# Sequence changes in a minibinder against glutaredoxin

The target was glutaredoxin from Euryarchaeota.

Target sequence: MAVKILSFYQDGCMGCLEQDPINDQIEEALSVTIESIDAKSSPEYISEYKLRVTPTTVIISDGAVVEKFEGVLHREEFEELVKKYL

Starting binder sequence: GSNERYIETYWFDDGNELIMEIVFEGDKAYIIYVFEDKNGNRIKLDEIELDAEDFDEEIYREAMREFDRIAKELDQ

This is the structural model for those sequences.
Amino acid sequence: MAVKILSFYQDGCMGCLEQDPINDQIEEALSVTIESIDAKSSPEYISEYKLRVTPTTVIISDGAVVEKFEGVLHREEFEELVKKYL
Amino acid sequence: GSNERYIETYWFDDGNELIMEIVFEGDKAYIIYVFEDKNGNRIKLDEIELDAEDFDEEIYREAMREFDRIAKELDQ
């Protein structure tokens, strides 16, 4: 089972600034990699993942989107969501 | 503060966008709401000017609430 975690951001987004250290904490705590994607530089993902706002966190398990969370995803909930699919 | 700029974007299904820009220039802060259609045509919906020293977390949260309100109204 493969888990892929995407974190969509854009420069200047204040919620994204808040999300950055949380993402680091999750990577360290769970030994996972979070792929940070600039939504403005890769606009194809806006349509693909139906992005509305940043930050948005997408969890993909076995090639299927299993979570899409809009807004700042705080550490405790983020950790629980990732653990569901590890 | 100098040329700091913060941007929030709401993406609509039809490719249009609502954008809130917060721009600090000199001793002023500007909160600007813009609608941009899928062809890149921009319409400024509102602009609020305040002293930069008055911009704080409460003002930011009020601006975000207005941004969300406008996005919801347009997304109907």

Every structure and binding outcome described here was computed, and none was measured.

## Trial 1: D13G

Against the template (the best design so far, initially the starting binder), D13G was predicted to leave binding about the same. The binder's loop residue D13 had formed a salt bridge with target R52, which glycine lost. That bridge appeared dispensable, but the change was not kept.

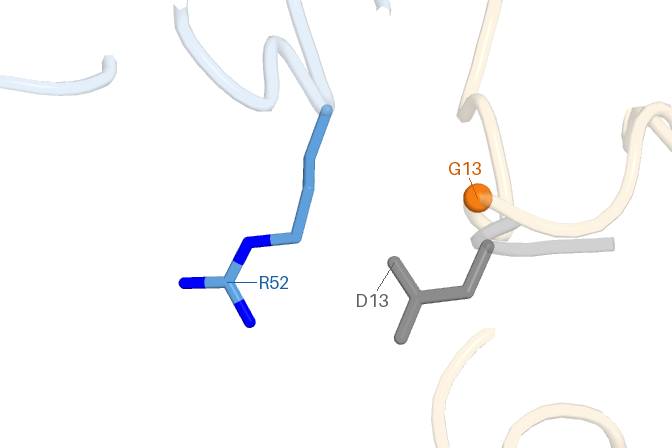
D13G beside target R52, with the old side chain gray, the new one orange and target residues blue. Only one of the repeated predictions is pictured each time, with dashes for its possible hydrogen bonds; some don't hold up in repeat predictions, and the text doesn't count them.

## Trial 2: Y6N and E8W

The computed outcome of Y6N with E8W was strongly negative for binding. In the binder's first strand, Y6 had rested against target M14, and E8 had hydrogen-bonded to that residue's backbone. The variant could not be placed reliably, perhaps because asparagine offered less nonpolar surface or tryptophan was too bulky.

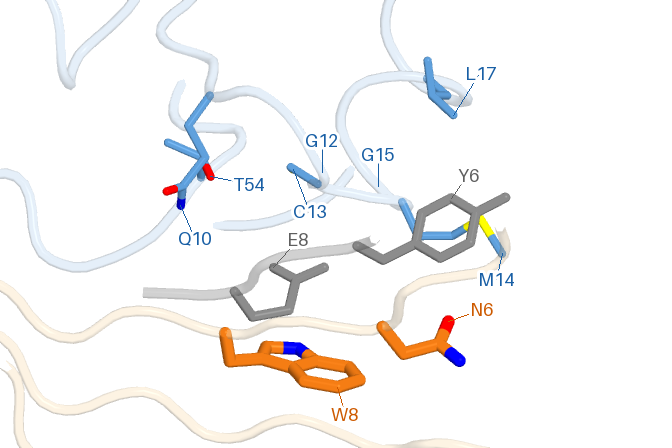
Y6N and E8W near target G12, C13, M14 and T54.

## Trial 3: W11Y and D13V

With W11Y and D13V, predicted binding deteriorated. The binder's first-strand W11 had nestled among target A39, I46, L51, R52, V53 and T54, pairing its backbone with that of R52. The variant's binding mode was uncertain. Since losing D13 alone had been tolerated, the smaller ring was the likelier cause.

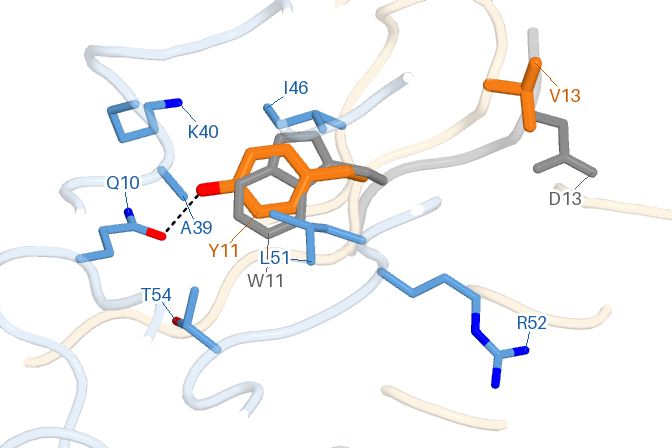
W11Y and D13V near target A39, I46, L51 and R52.

## Trial 4: Y6R

Under Y6R, modelled affinity held steady, and the template was retained. Arginine lay against target M14 as tyrosine had, suggesting that its aliphatic stem could substitute for the ring.

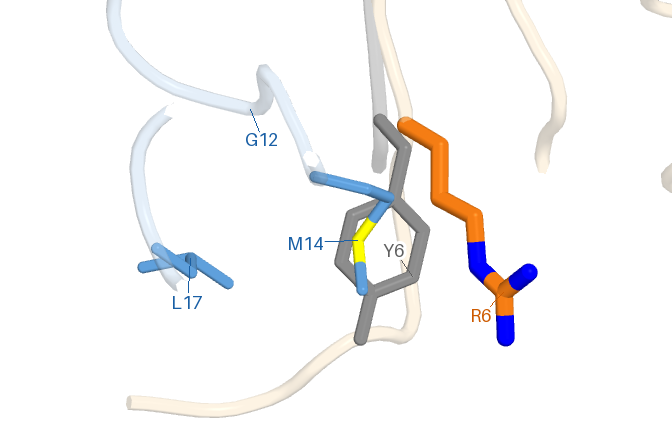
Y6R beside target G12, M14 and L17.

## Trial 5: E8Y and Y60F

Carrying E8Y and Y60F, the binder was predicted to be greatly impaired. Binder E8 had bonded to the backbone of target M14, which Y60 also touched from the binder's helix. No dependable arrangement emerged for the variant. An aromatic at position 8 may again have fitted poorly, although its effect was not isolated.

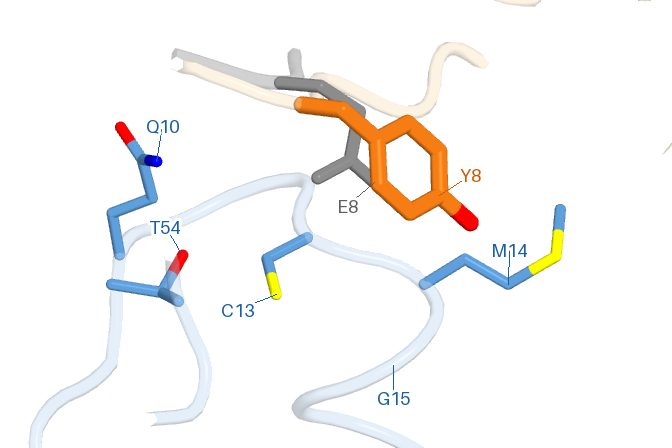
E8Y near target Q10, C13, M14 and T54.

## Trial 6: I7V and W11R

After I7V and W11R, the binder was expected to bind much more loosely. Its position on the target became uncertain. Binder I7 had paired with target G12 through backbone atoms, which valine shares, so suspicion fell on placing a charged arginine in the largely nonpolar site that W11 had filled.

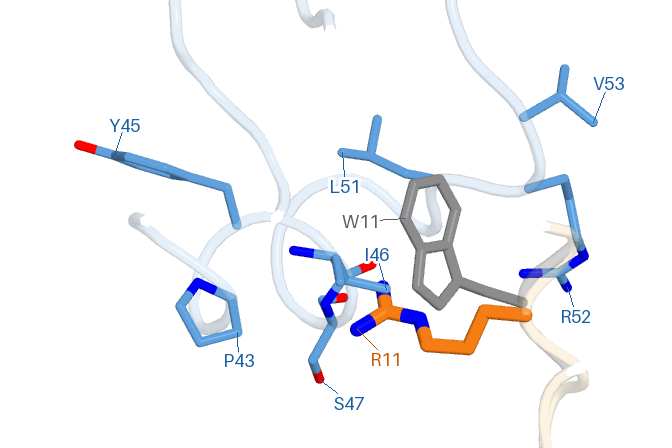
W11R laid onto the template's pose, near target I46, L51, R52 and V53.

## Trial 7: T9Q and W11E

Against the template, T9Q with W11E was predicted to give a far poorer binder. No convincing complex was obtained. Glutamate probably suited the nonpolar target residues I46 and L51 badly, while the longer glutamine may have disturbed the hydrogen bond from binder T9 to target Q10.

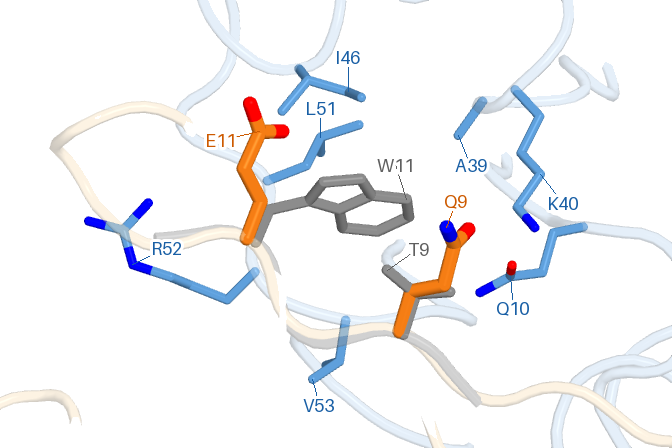
T9Q and W11E laid onto the template's pose, near target Q10, I46 and L51.

## Trial 8: I7V and E8Q

The computed outcome of I7V with E8Q was positive for binding, and this variant became the template. Binder V7 kept the backbone pairing with target G12, while Q8 hydrogen-bonded to the backbone of target T54 instead of M14. A neutral amide can donate as well as accept hydrogen bonds and is easier to bury than a carboxylate. That may explain the gain, although neither change was tested alone.

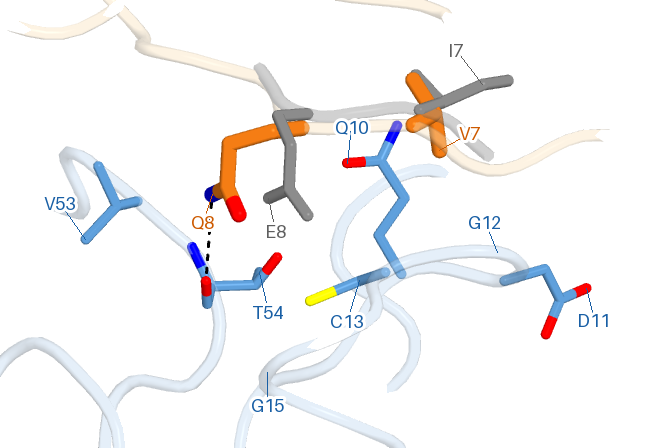
I7V and E8Q near target G12, C13 and T54.

## Trial 9: Y6I

With Y6I, predicted binding improved, and the change was carried forward. In the template, binder Y6 had touched target M14 and L17, whereas isoleucine touched only M14. The contacts alone did not explain the gain, though a compact aliphatic group may have fitted the methionine better than tyrosine or arginine.

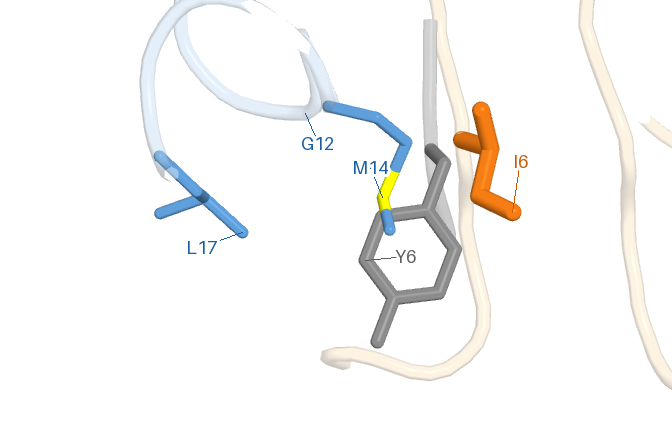
Y6I beside target G12, M14 and L17.

## Trial 10: T9S and E66I

Under T9S and E66I, modelled affinity went up, and both changes entered the template. Binder S9 kept the hydrogen bond to target Q10 and added one involving backbone, possibly because losing a methyl group let the strand settle closer. Position 66 in the binder's helix had no lasting contact before or after, but an indirect contribution could not be excluded.

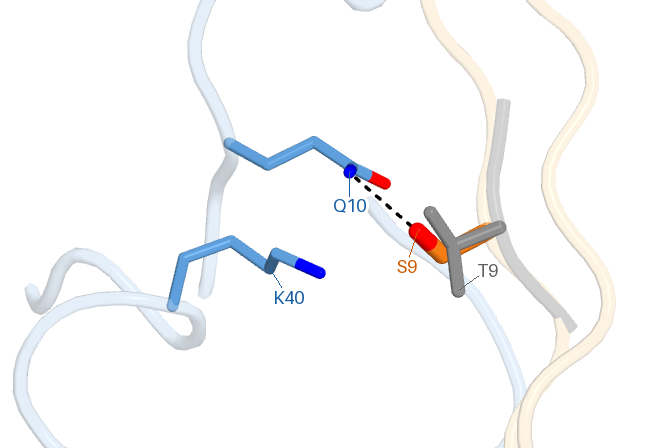
T9S beside target Q10 and K40.

## Trial 11: W11M

Carrying W11M, the binder was severely impaired in predicted binding. It no longer had a well-defined placement. This single change suggested that hydrophobicity was not enough, and that the site lined by target A39, I46, L51 and V53 favored tryptophan's broad, rigid ring over a flexible chain.

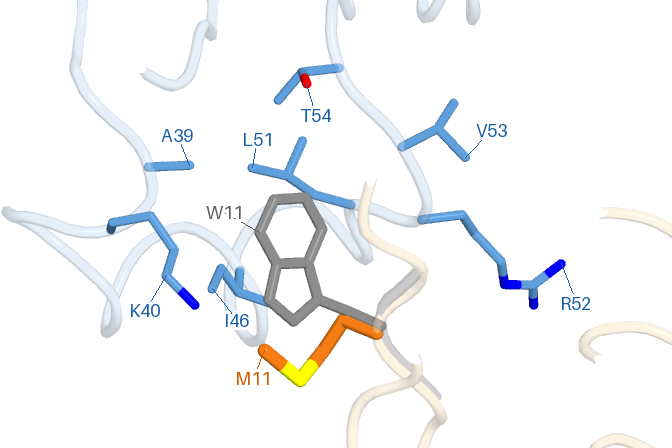
W11M laid onto the template's pose, near target A39, I46, L51 and V53.

## Trial 12: Y10A and E17R

After Y10A and E17R, much looser binding was expected. Binder Y10 had leaned on target R52 and V53, and E17, in the binder's second strand, had formed a salt bridge with target K40. The variant's geometry was unresolved. Lost packing, repulsion between arginine and lysine, or both could have been responsible.

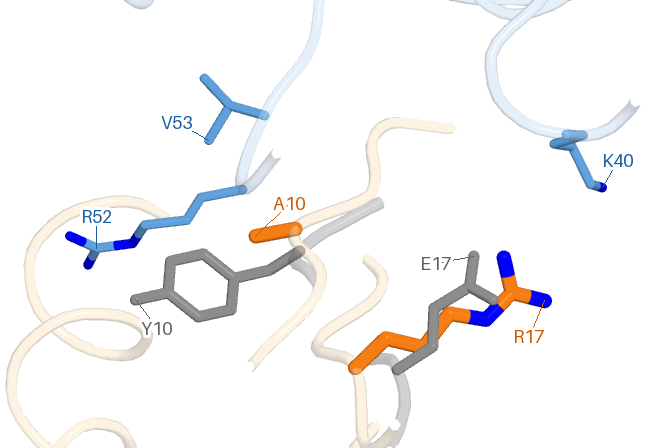
Y10A and E17R near target K40, R52 and V53.

## Trial 13: E17K

Against the template, E17K was predicted to leave a much poorer binder. Reversing the charge removed the salt bridge with target K40. Binder V7 also stopped packing against target G12, and binder S9 lost its backbone hydrogen bond to target Q10, suggesting that the bridge helped seat the first strand.

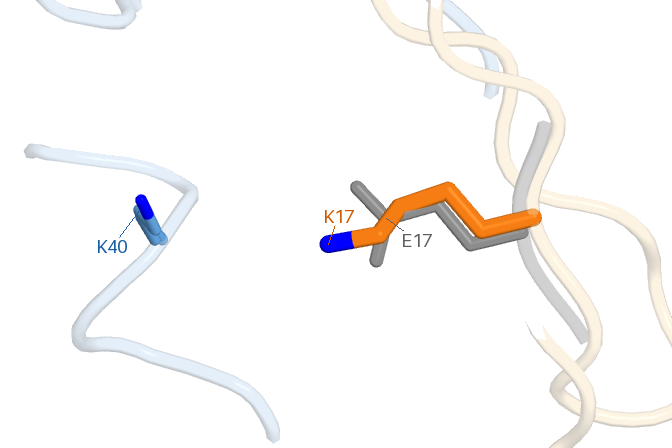
E17K beside target K40.

## Trial 14: R5L and W11Y

The computed outcome of R5L with W11Y was strongly negative for binding. Binder loop position 5 only grazed target G12 in either form. Y11 kept the backbone pairing with target R52 and touched A39, K40, I46 and R52, but did not reach L51, V53 or T54. Binder V7 also lost its packing against G12. Incomplete filling of the tryptophan site was the likelier cause.

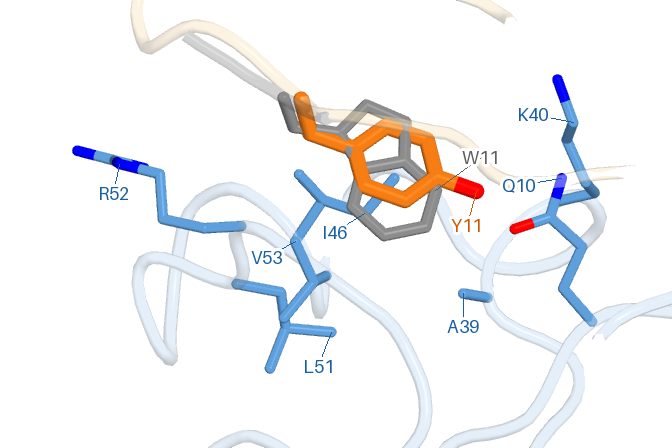
W11Y among target A39, K40, I46, L51 and R52.

## Trial 15: Q8W and Y10W

With Q8W and Y10W, predicted binding deteriorated sharply. Binder W10 still lay against target R52 and V53, but W8 merely brushed target T54, losing glutamine's hydrogen bond. Although binder W11 gained contact with target K40, S9 lost its backbone bond to target Q10 and Y60 left target M14. The added bulk may have shifted the interface.

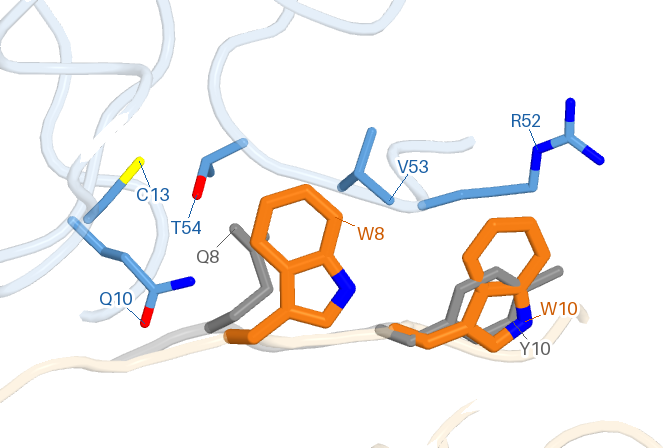
Q8W and Y10W near target R52, V53 and T54.

## Trial 16: I6Y and S9T

Under I6Y and S9T, modelled affinity fell steeply. Both changes restored starting residues. Binder Y6 still touched target M14, while T9 kept a hydrogen bond to target Q10 but lost the backbone one. This was consistent with the smaller residues fitting better at both positions.

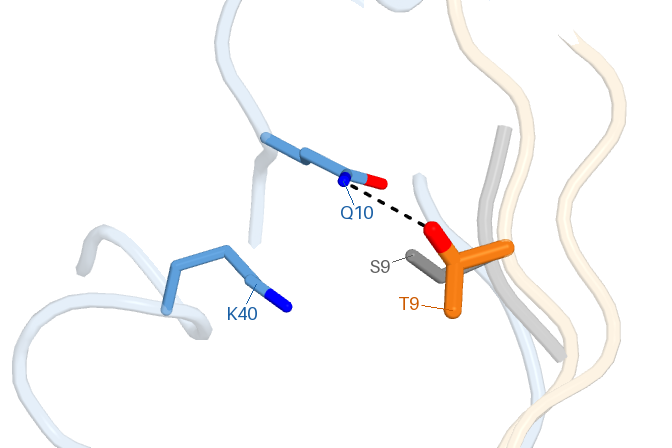
S9T beside target Q10 and K40.

## Trial 17: S9W and I19D

Carrying S9W and I19D, the binder was predicted to be heavily impaired. Binder S9 had bonded to target Q10, and second-strand I19 had only skimmed target K40. The variant had no trustworthy placement. Tryptophan may have crowded Q10, or aspartate, a poor strand former, may have unsettled the binder's sheet.

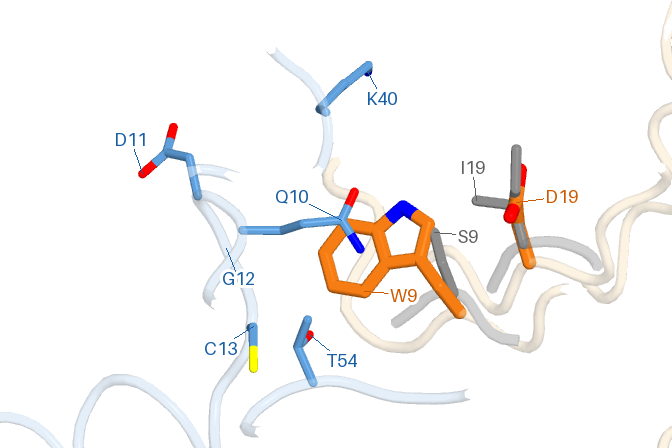
S9W and I19D near target Q10, G12 and K40.

## Trial 18: I6Y and I66K

After I6Y and I66K, the binder was expected to bind more loosely. Y6 maintained contact with target M14 and position 66 still did not engage the target, but binder V7 lost its packing against target G12. The decline was smaller than when I6Y accompanied S9T, hinting that serine mattered, although the comparison did not isolate it.

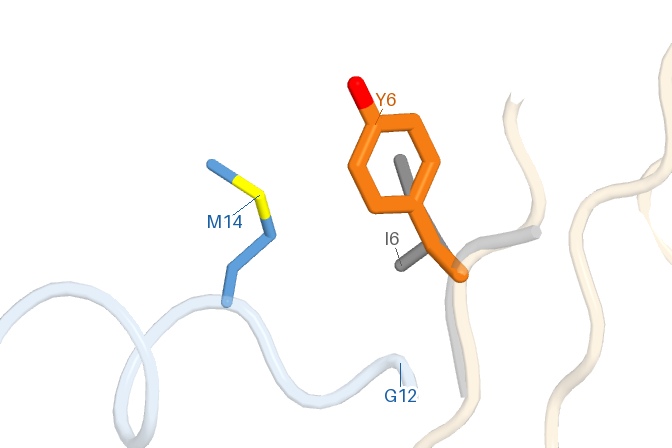
I6Y beside target G12 and M14.

## Trial 19: E17N

Against the template, E17N was predicted to give a far poorer binder. As with E17K, the salt bridge to target K40 disappeared, along with V7's packing against target G12 and S9's backbone bond to target Q10. Because asparagine is neutral, losing the attraction seemed sufficient without any added repulsion.

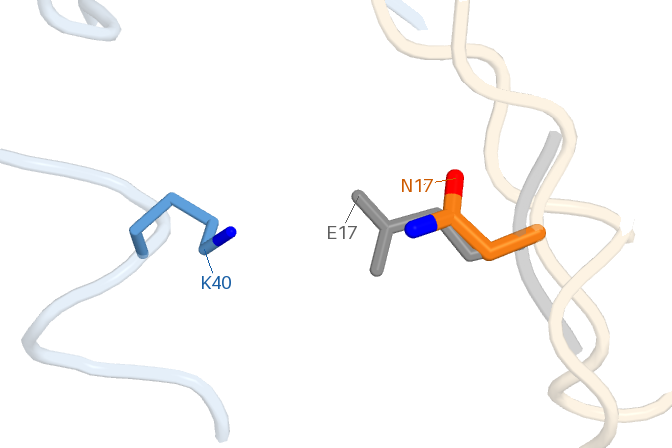
E17N beside target K40.

## Final design: Y6I, I7V, E8Q, T9S and E66I

The best design came from trial 10. It was predicted to bind far better than the starting binder, with a confidently modelled interface.

Final sequence: GSNERIVQSYWFDDGNELIMEIVFEGDKAYIIYVFEDKNGNRIKLDEIELDAEDFDEEIYREAMRIFDRIAKELDQ

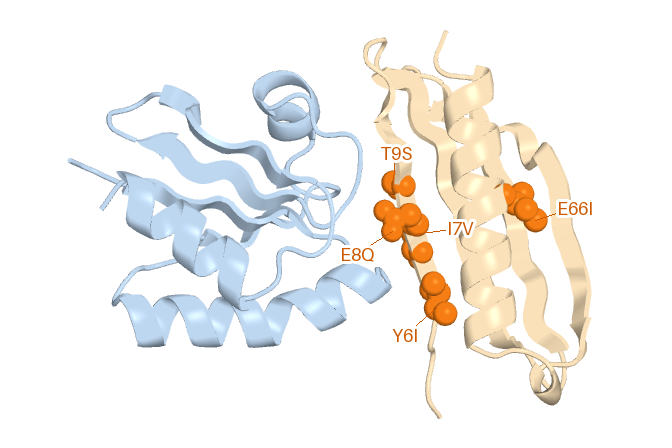
The final complex, with the target pale blue, the binder pale orange and side chains that differ from the start as orange spheres.

## What the predictions favored

The predictions favored an interface carried by the binder's first strand, with backbone pairing from V7 to target G12 and from W11 to target R52. The clearest side-chain needs were tryptophan at binder position 11, filling the site around target I46, L51 and V53, and an acidic glutamate at 17, facing target K40. The salt bridge from binder D13 appeared optional.

Elsewhere on the binder, the models preferred compact, nonpolar isoleucine at 6 against target M14. Paired changes supported a neutral amide at 8 for target T54 and a small hydroxyl side chain at 9 for target Q10. Binder Y10 and Y60 supplied aromatic packing, though neither was changed alone.

The predictions argued against replacing W11 with smaller or charged residues and against neutralizing or reversing the charge at 17. Less directly, they also disfavored bulky aromatics at 8 or 9.